User: The target is acylphosphatase, with this sequence: MKKRLEAKVYGRVQVVMFRDFTQRNARKLGLTGFARNETDGTVWVVAEGEEEKLKLLLAKLNRGPMFARVEEVEIEWKEPSGKFRDFAIEYAN

The starting antibody Fv, numbered sequentially along each chain, is: VH: QVQLVQSGAEVKKPGASVKVSCKASGYTFTDFAIHWVRQAPGQGLEWMGYINPREGRTKYNEKFKGKATMTSDTSASTAYMELSSLRSDDTAVYYCARRLGPGATAFGYWGQGTTVTVSS VL: DIVMTQSPSTLSASVGDRVTITCKASQSVLAELAWYQQKPGKAPKLLISDASTLQSGVPSRFSGSGSGTEFTLTISSLQPDDFATYFCQQTLVLPRTFGQGTKLEIK

Folding the sequences together gives this model.
Amino acid sequence: MKKRLEAKVYGRVQVVMFRDFTQRNARKLGLTGFARNETDGTVWVVAEGEEEKLKLLLAKLNRGPMFARVEEVEIEWKEPSGKFRDFAIEYAN
Amino acid sequence: QVQLVQSGAEVKKPGASVKVSCKASGYTFTDFAIHWVRQAPGQGLEWMGYINPREGRTKYNEKFKGKATMTSDTSASTAYMELSSLRSDDTAVYYCARRLGPGATAFGYWGQGTTVTVSS
Amino acid sequence: DIVMTQSPSTLSASVGDRVTITCKASQSVLAELAWYQQKPGKAPKLLISDASTLQSGVPSRFSGSGSGTEFTLTISSLQPDDFATYFCQQTLVLPRTFGQGTKLEIK
């Protein structure tokens, strides 16, 4: 069943290739959406796809890439928009 | 050595409030959220929520919204949980807990527990 | 919420026995599962994280296995210090949820 995962990742998670790590894992899992650095130092992740694949992505976010220090991942489950075609890295304005 | 040391036992009447403290040492207080877990007499464990002391950010289990208020004092390396409008079924041991480490999700460190007894 | 169900609720055993406690999740939690030991009047103690990773200082007679929805905690040769209550916890999503506990008693 298709779902939407929204996640805010806290910790030392910027300038450690977190968005690239997220994109690579999301693409392998067949998920669409984006990851974005936020001005408060967090990483915002929106992913849509199969619920089991979203859970696999969530497990990866909790771990983070090699040089990240993930403090906490706050999540919400939502209805999918269906608007994403790939998993992109986005930039805040 | 990571330590979480909680305030002492409390006996309260219905309708009162109680504020439990959890003083952290042995690590940088703002690096980890403090979670709160309830255990009613002879019962299992219930996750109540957490406070992230970096910005005072909280997340509550829906069951305890309106009952529990979580705060922290960064200068004292102390987290607090206040329980309001106490009822007899709020009688329990309340634990604070911290994740084992960065990237870990299990609770590796626990306070000793604070017994709150609510009786007429 | 993901419901965690332990079995049995109470287990009577003798020193030297091999014991197994089961924890079932209402939906997949992958390998995001912790086991805790709790003695009367004490805080829980983390034994196992990530379904099977034994924590430092925990005796090697404890082991964990499983993934998805079914998990086990095994004590290969029960010792007097092991009589306690054991809880599983899923660590994948919020709210964190615990099993109801398994009390391990002297037969």

Expert: All structures and binding effects here are predictions; none is measured.

User: Does isoleucine in place of VL Leu92, in CDR-L3, make a worse binder than the starting design?

Expert: Yes, predicted binding is worse. Leucine rests against the target's helical Lys55 and Leu58, whereas isoleucine keeps only Lys55. Branching nearer the backbone probably fits this surface less well. The starting Fv remains the working design.

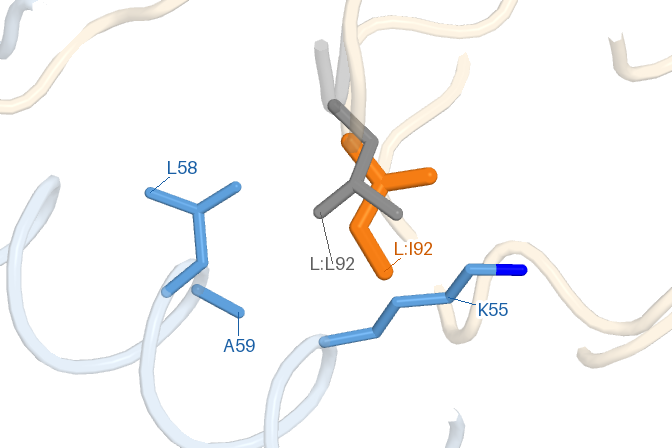
Isoleucine (orange) in place of VL Leu92 (gray), with target Lys55, Leu58 and Ala59 (blue). Here and below, any dashes link polar atoms that lie close in one sampled model; only those that persist from model to model count as bonds in the text.

User: With histidine in place of VH Asp31, in CDR-H1, is binding stronger or weaker?

Expert: Neither; it is predicted to be about equal. Aspartate sits near the like charge of target Glu71, and histidine lies against that residue instead. Relieving the repulsion apparently gains little, and Asp31 stays.

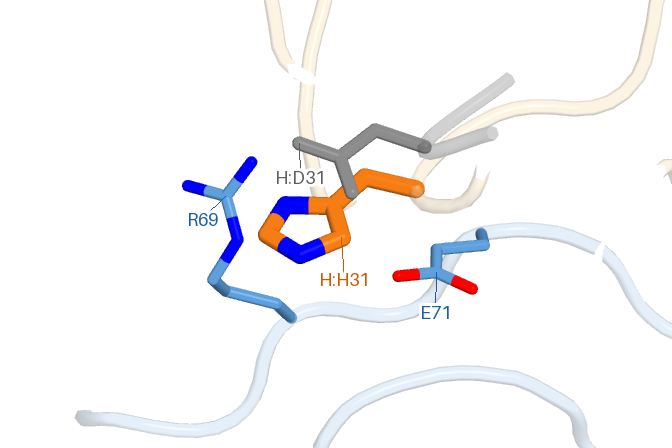
Histidine in place of VH Asp31, with target Arg69 and Glu71.

User: What does isoleucine in place of VL Gln27, in CDR-L1, do to binding?

Expert: Computed binding is essentially unchanged. Glutamine hydrogen-bonds to target Lys55, which isoleucine only grazes, so that bond seems dispensable. Gln27 stays.

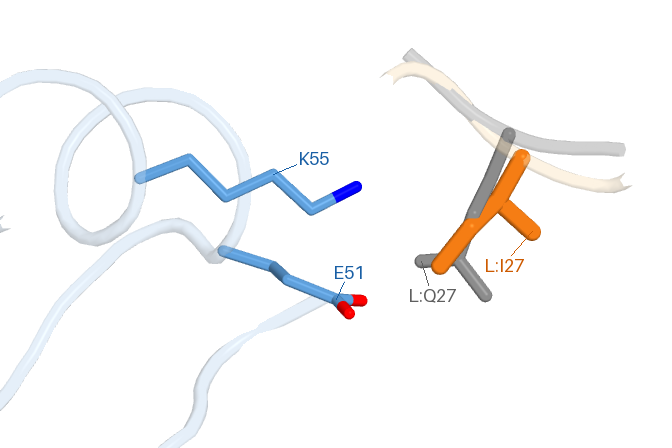
Isoleucine in place of VL Gln27, with target Glu51 and Lys55.

User: Is the binder worse with tyrosine in place of VH Arg54, in CDR-H2?

Expert: No, it is predicted to bind about the same. Arginine's salt bridge to target Glu71 disappears and tyrosine makes no lasting contact, suggesting the bridge adds little. The mutation is not kept.

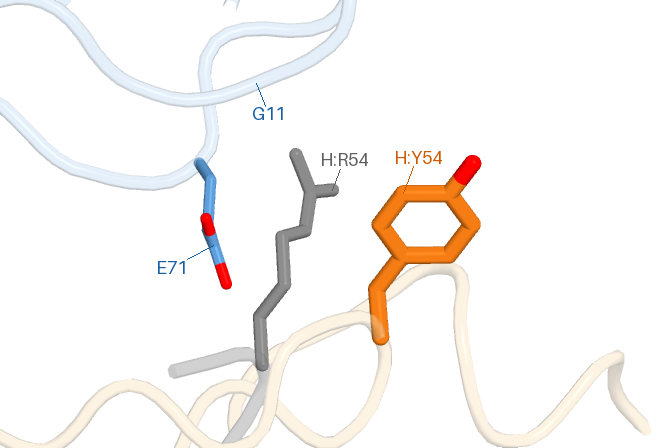
Tyrosine in place of VH Arg54, with target Gly11 and Glu71.

User: Stronger or weaker with phenylalanine in place of VH Tyr50, in CDR-H2?

Expert: About equal, as modelled. Without its hydroxyl, the ring still meets target Glu72 but loses its hydrogen bond and packing with Glu74. New contacts may compensate: VH His35 bonds to target Glu72, and VH Lys59 touches Glu74. Tyr50 stays.

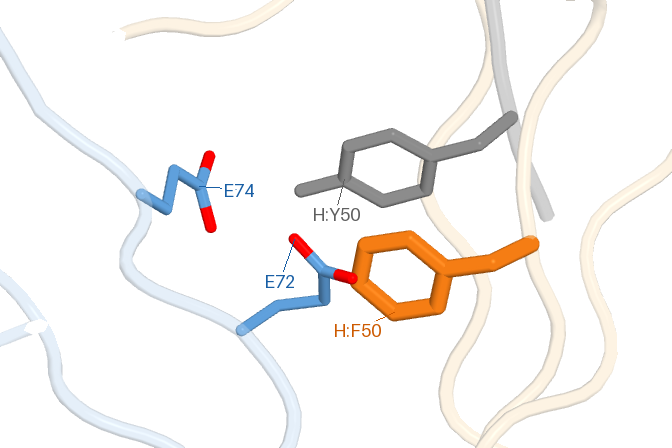
Phenylalanine in place of VH Tyr50, with target Glu72 and Glu74.

User: What follows from lysine in place of VH Arg99, in CDR-H3?

Expert: Predicted binding becomes stronger, and Lys99 enters the working design. Arginine lies against target Glu71, hydrogen-bonds to the backbone of Val70 and Glu71, and forms a salt bridge with Glu72. Lysine retains just the bridge. Its smaller charged group may sit more easily beside this strand, though the contacts alone don't explain the gain.

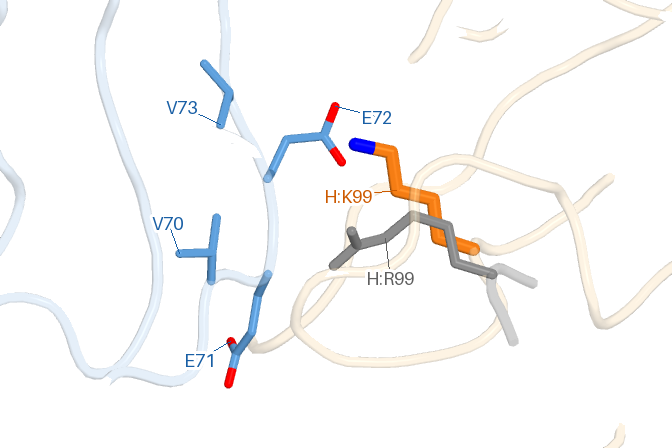
Lysine in place of VH Arg99, with target Val70, Glu71, Glu72 and Val73.

User: Is tyrosine in place of VL Gln27 worse than the working design?

Expert: Yes, it is expected to bind worse, so Gln27 stays. Packing replaces the hydrogen bond to target Lys55. Since isoleucine loses that bond harmlessly, the ring's bulk is the likelier problem.

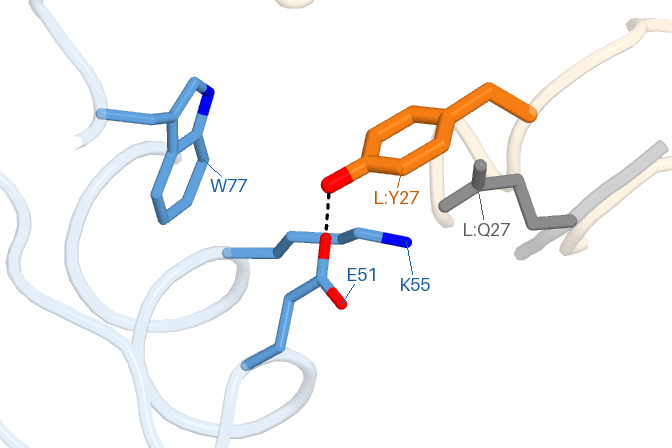
Tyrosine in place of VL Gln27, with target Glu51, Lys55 and Trp77.

User: Which word fits aspartate in place of VH Tyr50: stronger or weaker?

Expert: Weaker, by prediction. Tyrosine leans on target Glu74, while aspartate finds no stable partner. Despite new contacts elsewhere, VH Lys99 loses its bridge to target Glu72, and VL Ser28 and Leu92 lose helix contacts. Given that phenylalanine is tolerated, exchanging a ring for a negative charge beside this acidic strand probably does the harm. Tyr50 stays.

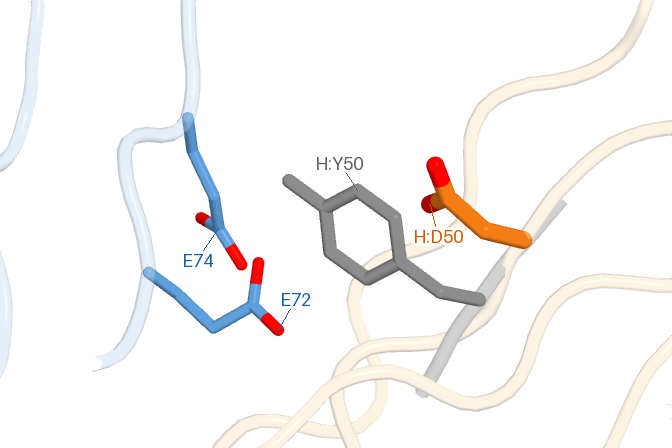
Aspartate in place of VH Tyr50, with target Glu72 and Glu74.

User: What consequence does glutamate in place of VH Arg54 have?

Expert: Modelled binding strengthens, and Glu54 is carried forward. In the working design, arginine only brushes target Gly11 and Glu71, and glutamate has no persistent target contact. The contacts leave this gain unexplained.

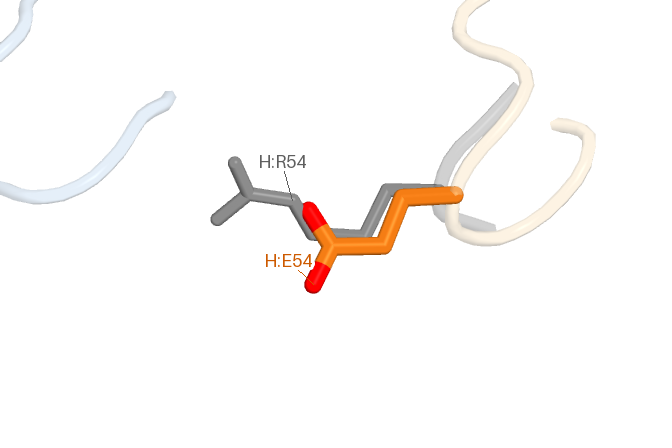
Glutamate in place of VH Arg54, with the old binder overlaid on the new pose and no target residue near enough to draw.

User: Does isoleucine in place of VH Arg57, in CDR-H2, make binding worse?

Expert: Yes, far worse in the prediction. Both side chains touch target Tyr10, but only arginine forms salt bridges with Glu71 and Glu74. VL Ser28 also loses its bond to target Glu52. Hydrophobic contact apparently cannot replace the charge pairing, and Arg57 stays.

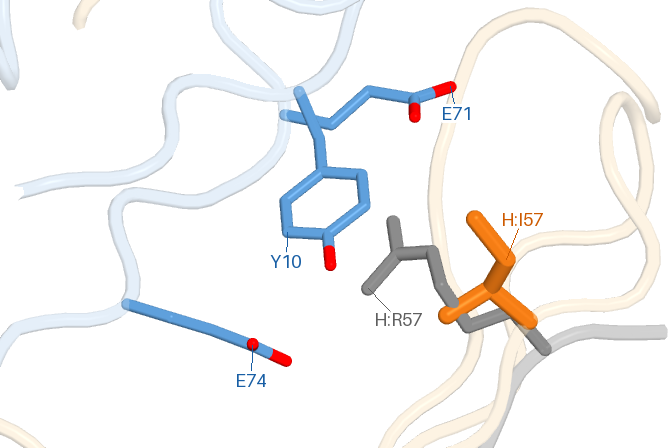
Isoleucine in place of VH Arg57, with target Tyr10, Glu71 and Glu74.

User: Is the variant with tyrosine in place of VL Leu92 stronger or weaker?

Expert: Much weaker, as computed. Leucine nestles against target Lys55, Leu58 and Ala59. Tyrosine keeps Leu58 and bonds to the Lys55 backbone, but the other packing goes, as do hydrogen bonds from VL Gln27 and Ser28. The larger ring may push CDR-L1 off the helix. Leu92 stays.

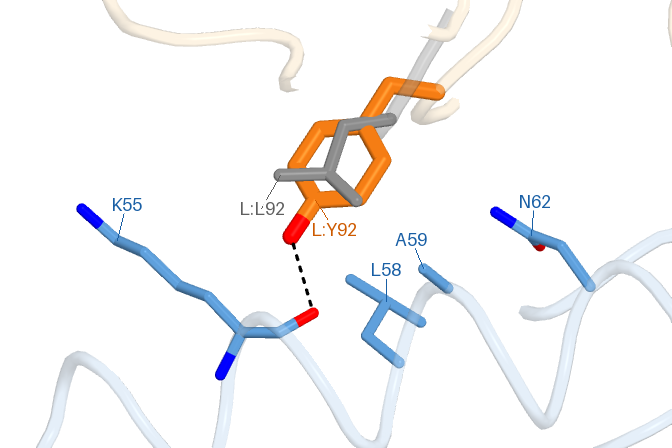
Tyrosine in place of VL Leu92, with target Lys55, Leu58, Ala59 and Asn62.

User: How does valine in place of VL Leu30, in CDR-L1, affect binding?

Expert: Binding is predicted to become stronger, and Val30 joins the working design. Both residues contact target Lys55 and Leu56, while VH Ala33 loses touch with target Glu71. A shorter hydrophobic side chain may fit the helix more comfortably, although no new contact accounts for the gain.

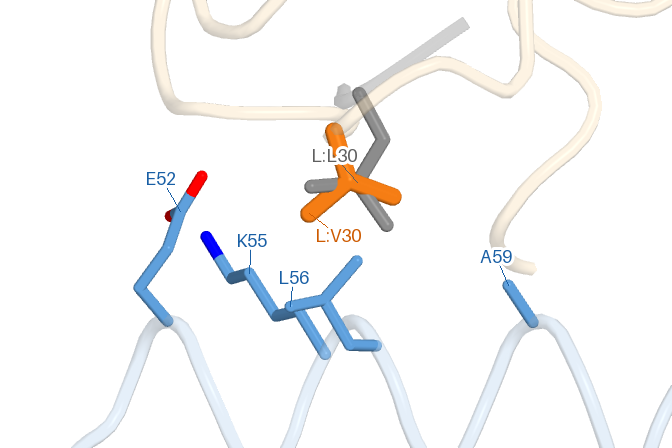
Valine in place of VL Leu30, with target Glu52, Lys55, Leu56 and Ala59.

User: Is the binder worse with glutamate in place of VL Leu92?

Expert: Yes, predicted binding is far worse, so Leu92 stays. This variant cannot be placed reliably on the target, leaving its contacts unknown. Plausibly, a charge is costly to bury where leucine covers target Lys55, Leu58 and Ala59.

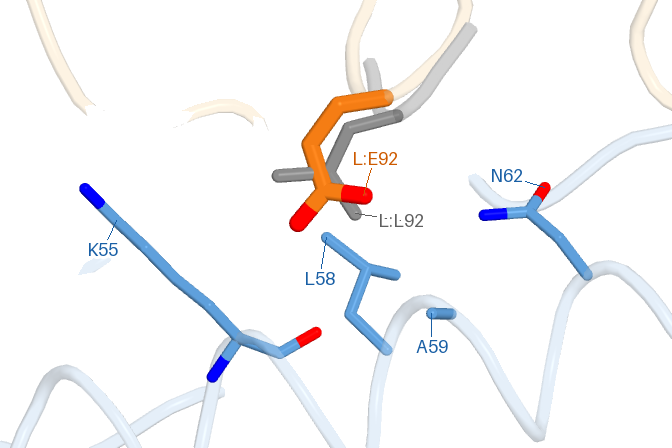
Glutamate in place of VL Leu92, with target Lys55, Leu58, Ala59 and Asn62.

User: Stronger or weaker with alanine in place of VH Arg57?

Expert: Weaker, as modelled. Alanine gives up target Tyr10 and the bridges to Glu71 and Glu74, though VH Ala33 regains contact with Glu71. Like the isoleucine variant, this points to a need for a long, positive side chain. Arg57 stays.

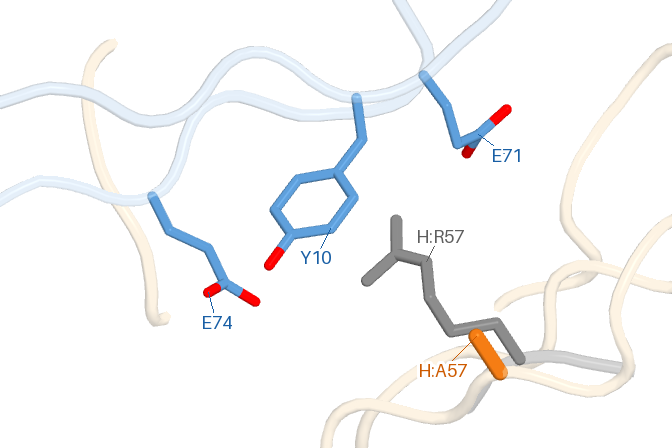
Alanine in place of VH Arg57, with target Tyr10, Glu71 and Glu74.

User: What is the effect of tyrosine in place of VL Ser28, in CDR-L1?

Expert: Expected binding is about unchanged. Tyrosine trades serine's hydrogen bond to target Glu52 for packing against Glu52 and Lys55, while its backbone still bonds to Lys55. The exchange seems even, and Ser28 stays.

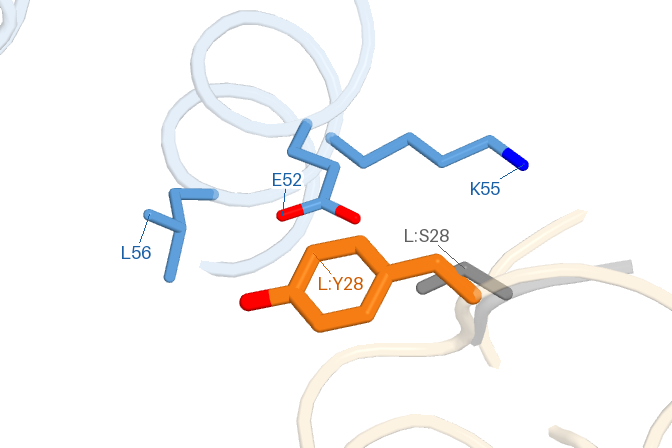
Tyrosine in place of VL Ser28, with target Glu52, Lys55 and Leu56.

User: Does aspartate in place of VL Leu94, in CDR-L3, give a worse binder?

Expert: Yes, computed binding is worse. Leucine rests on target Glu72, whereas aspartate brings a like charge beside it, probably causing repulsion. VL Leu92 also loses contact with target Ala59 and its backbone bond to Asn62. Leu94 stays.

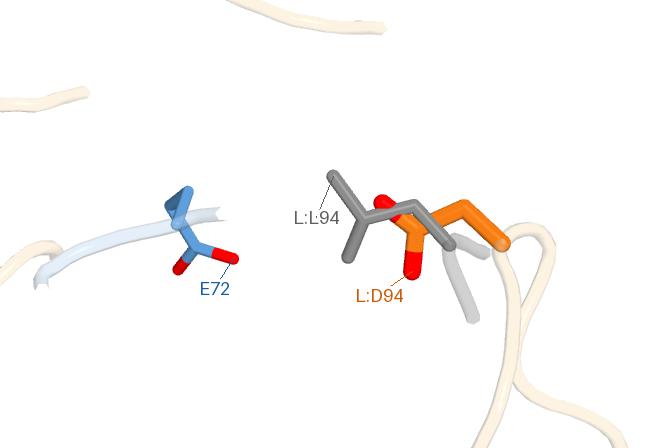
Aspartate in place of VL Leu94, with target Glu72.

User: And lysine in place of VL Leu94: stronger or weaker?

Expert: Neither; the prediction is about equal. Lysine forms salt bridges with target Glu72 and Glu74 and bonds to the Val73 backbone. However, VH Arg57 loses its own bridge to Glu74, and VL Leu92 its bond to target Asn62, so gains and losses may cancel. Leu94 stays.

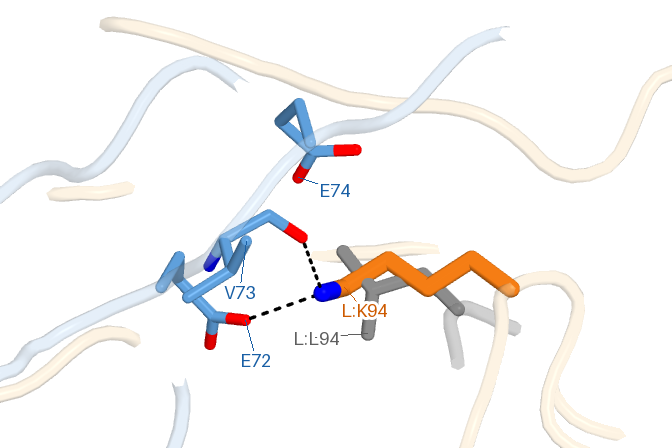
Lysine in place of VL Leu94, with target Glu72, Val73 and Glu74.

User: Which design ranks best overall?

Expert: The one combining VH Lys99, VH Glu54 and VL Val30. It has a confidently modelled interface and is predicted to bind far better than the start.

Its sequence is: VH: QVQLVQSGAEVKKPGASVKVSCKASGYTFTDFAIHWVRQAPGQGLEWMGYINPEEGRTKYNEKFKGKATMTSDTSASTAYMELSSLRSDDTAVYYCARKLGPGATAFGYWGQGTTVTVSS VL: DIVMTQSPSTLSASVGDRVTITCKASQSVVAELAWYQQKPGKAPKLLISDASTLQSGVPSRFSGSGSGTEFTLTISSLQPDDFATYFCQQTLVLPRTFGQGTKLEIK

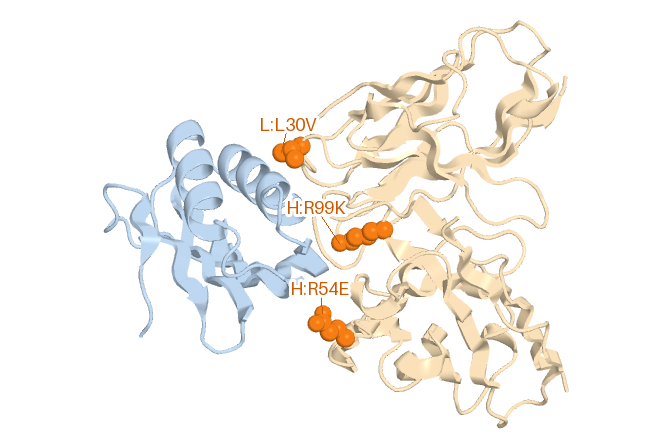
The final complex, with the target pale blue, the binder pale orange and side chains that differ from the start as orange spheres.

User: What does this target want from a binder?

Expert: The predictions favor positive charge facing the target's acidic strand. VH Arg57 pairs with Glu71 and Glu74, while VH position 99 pairs with Glu72 and does better as lysine than arginine. Alongside them, VH position 50 suits an aromatic ring, either tyrosine or phenylalanine.

Against the target's helix, they favor hydrophobic side chains of a particular shape: VL Leu92 on Lys55, Leu58 and Ala59, and the compact VL Val30 on Lys55 and Leu56. VL Glu32 and Asp50 also pair with target Arg63, though no variant tests them.

They argue against isoleucine, tyrosine or glutamate at VL 92, tyrosine at VL 27, removing the charge of VH Arg57, and aspartate at VH 50 or VL 94 beside the acidic strand. Glutamate is nevertheless favored at VH 54, where it makes no lasting target contact. Extra salt bridges need not improve predicted binding, particularly when they displace existing ones.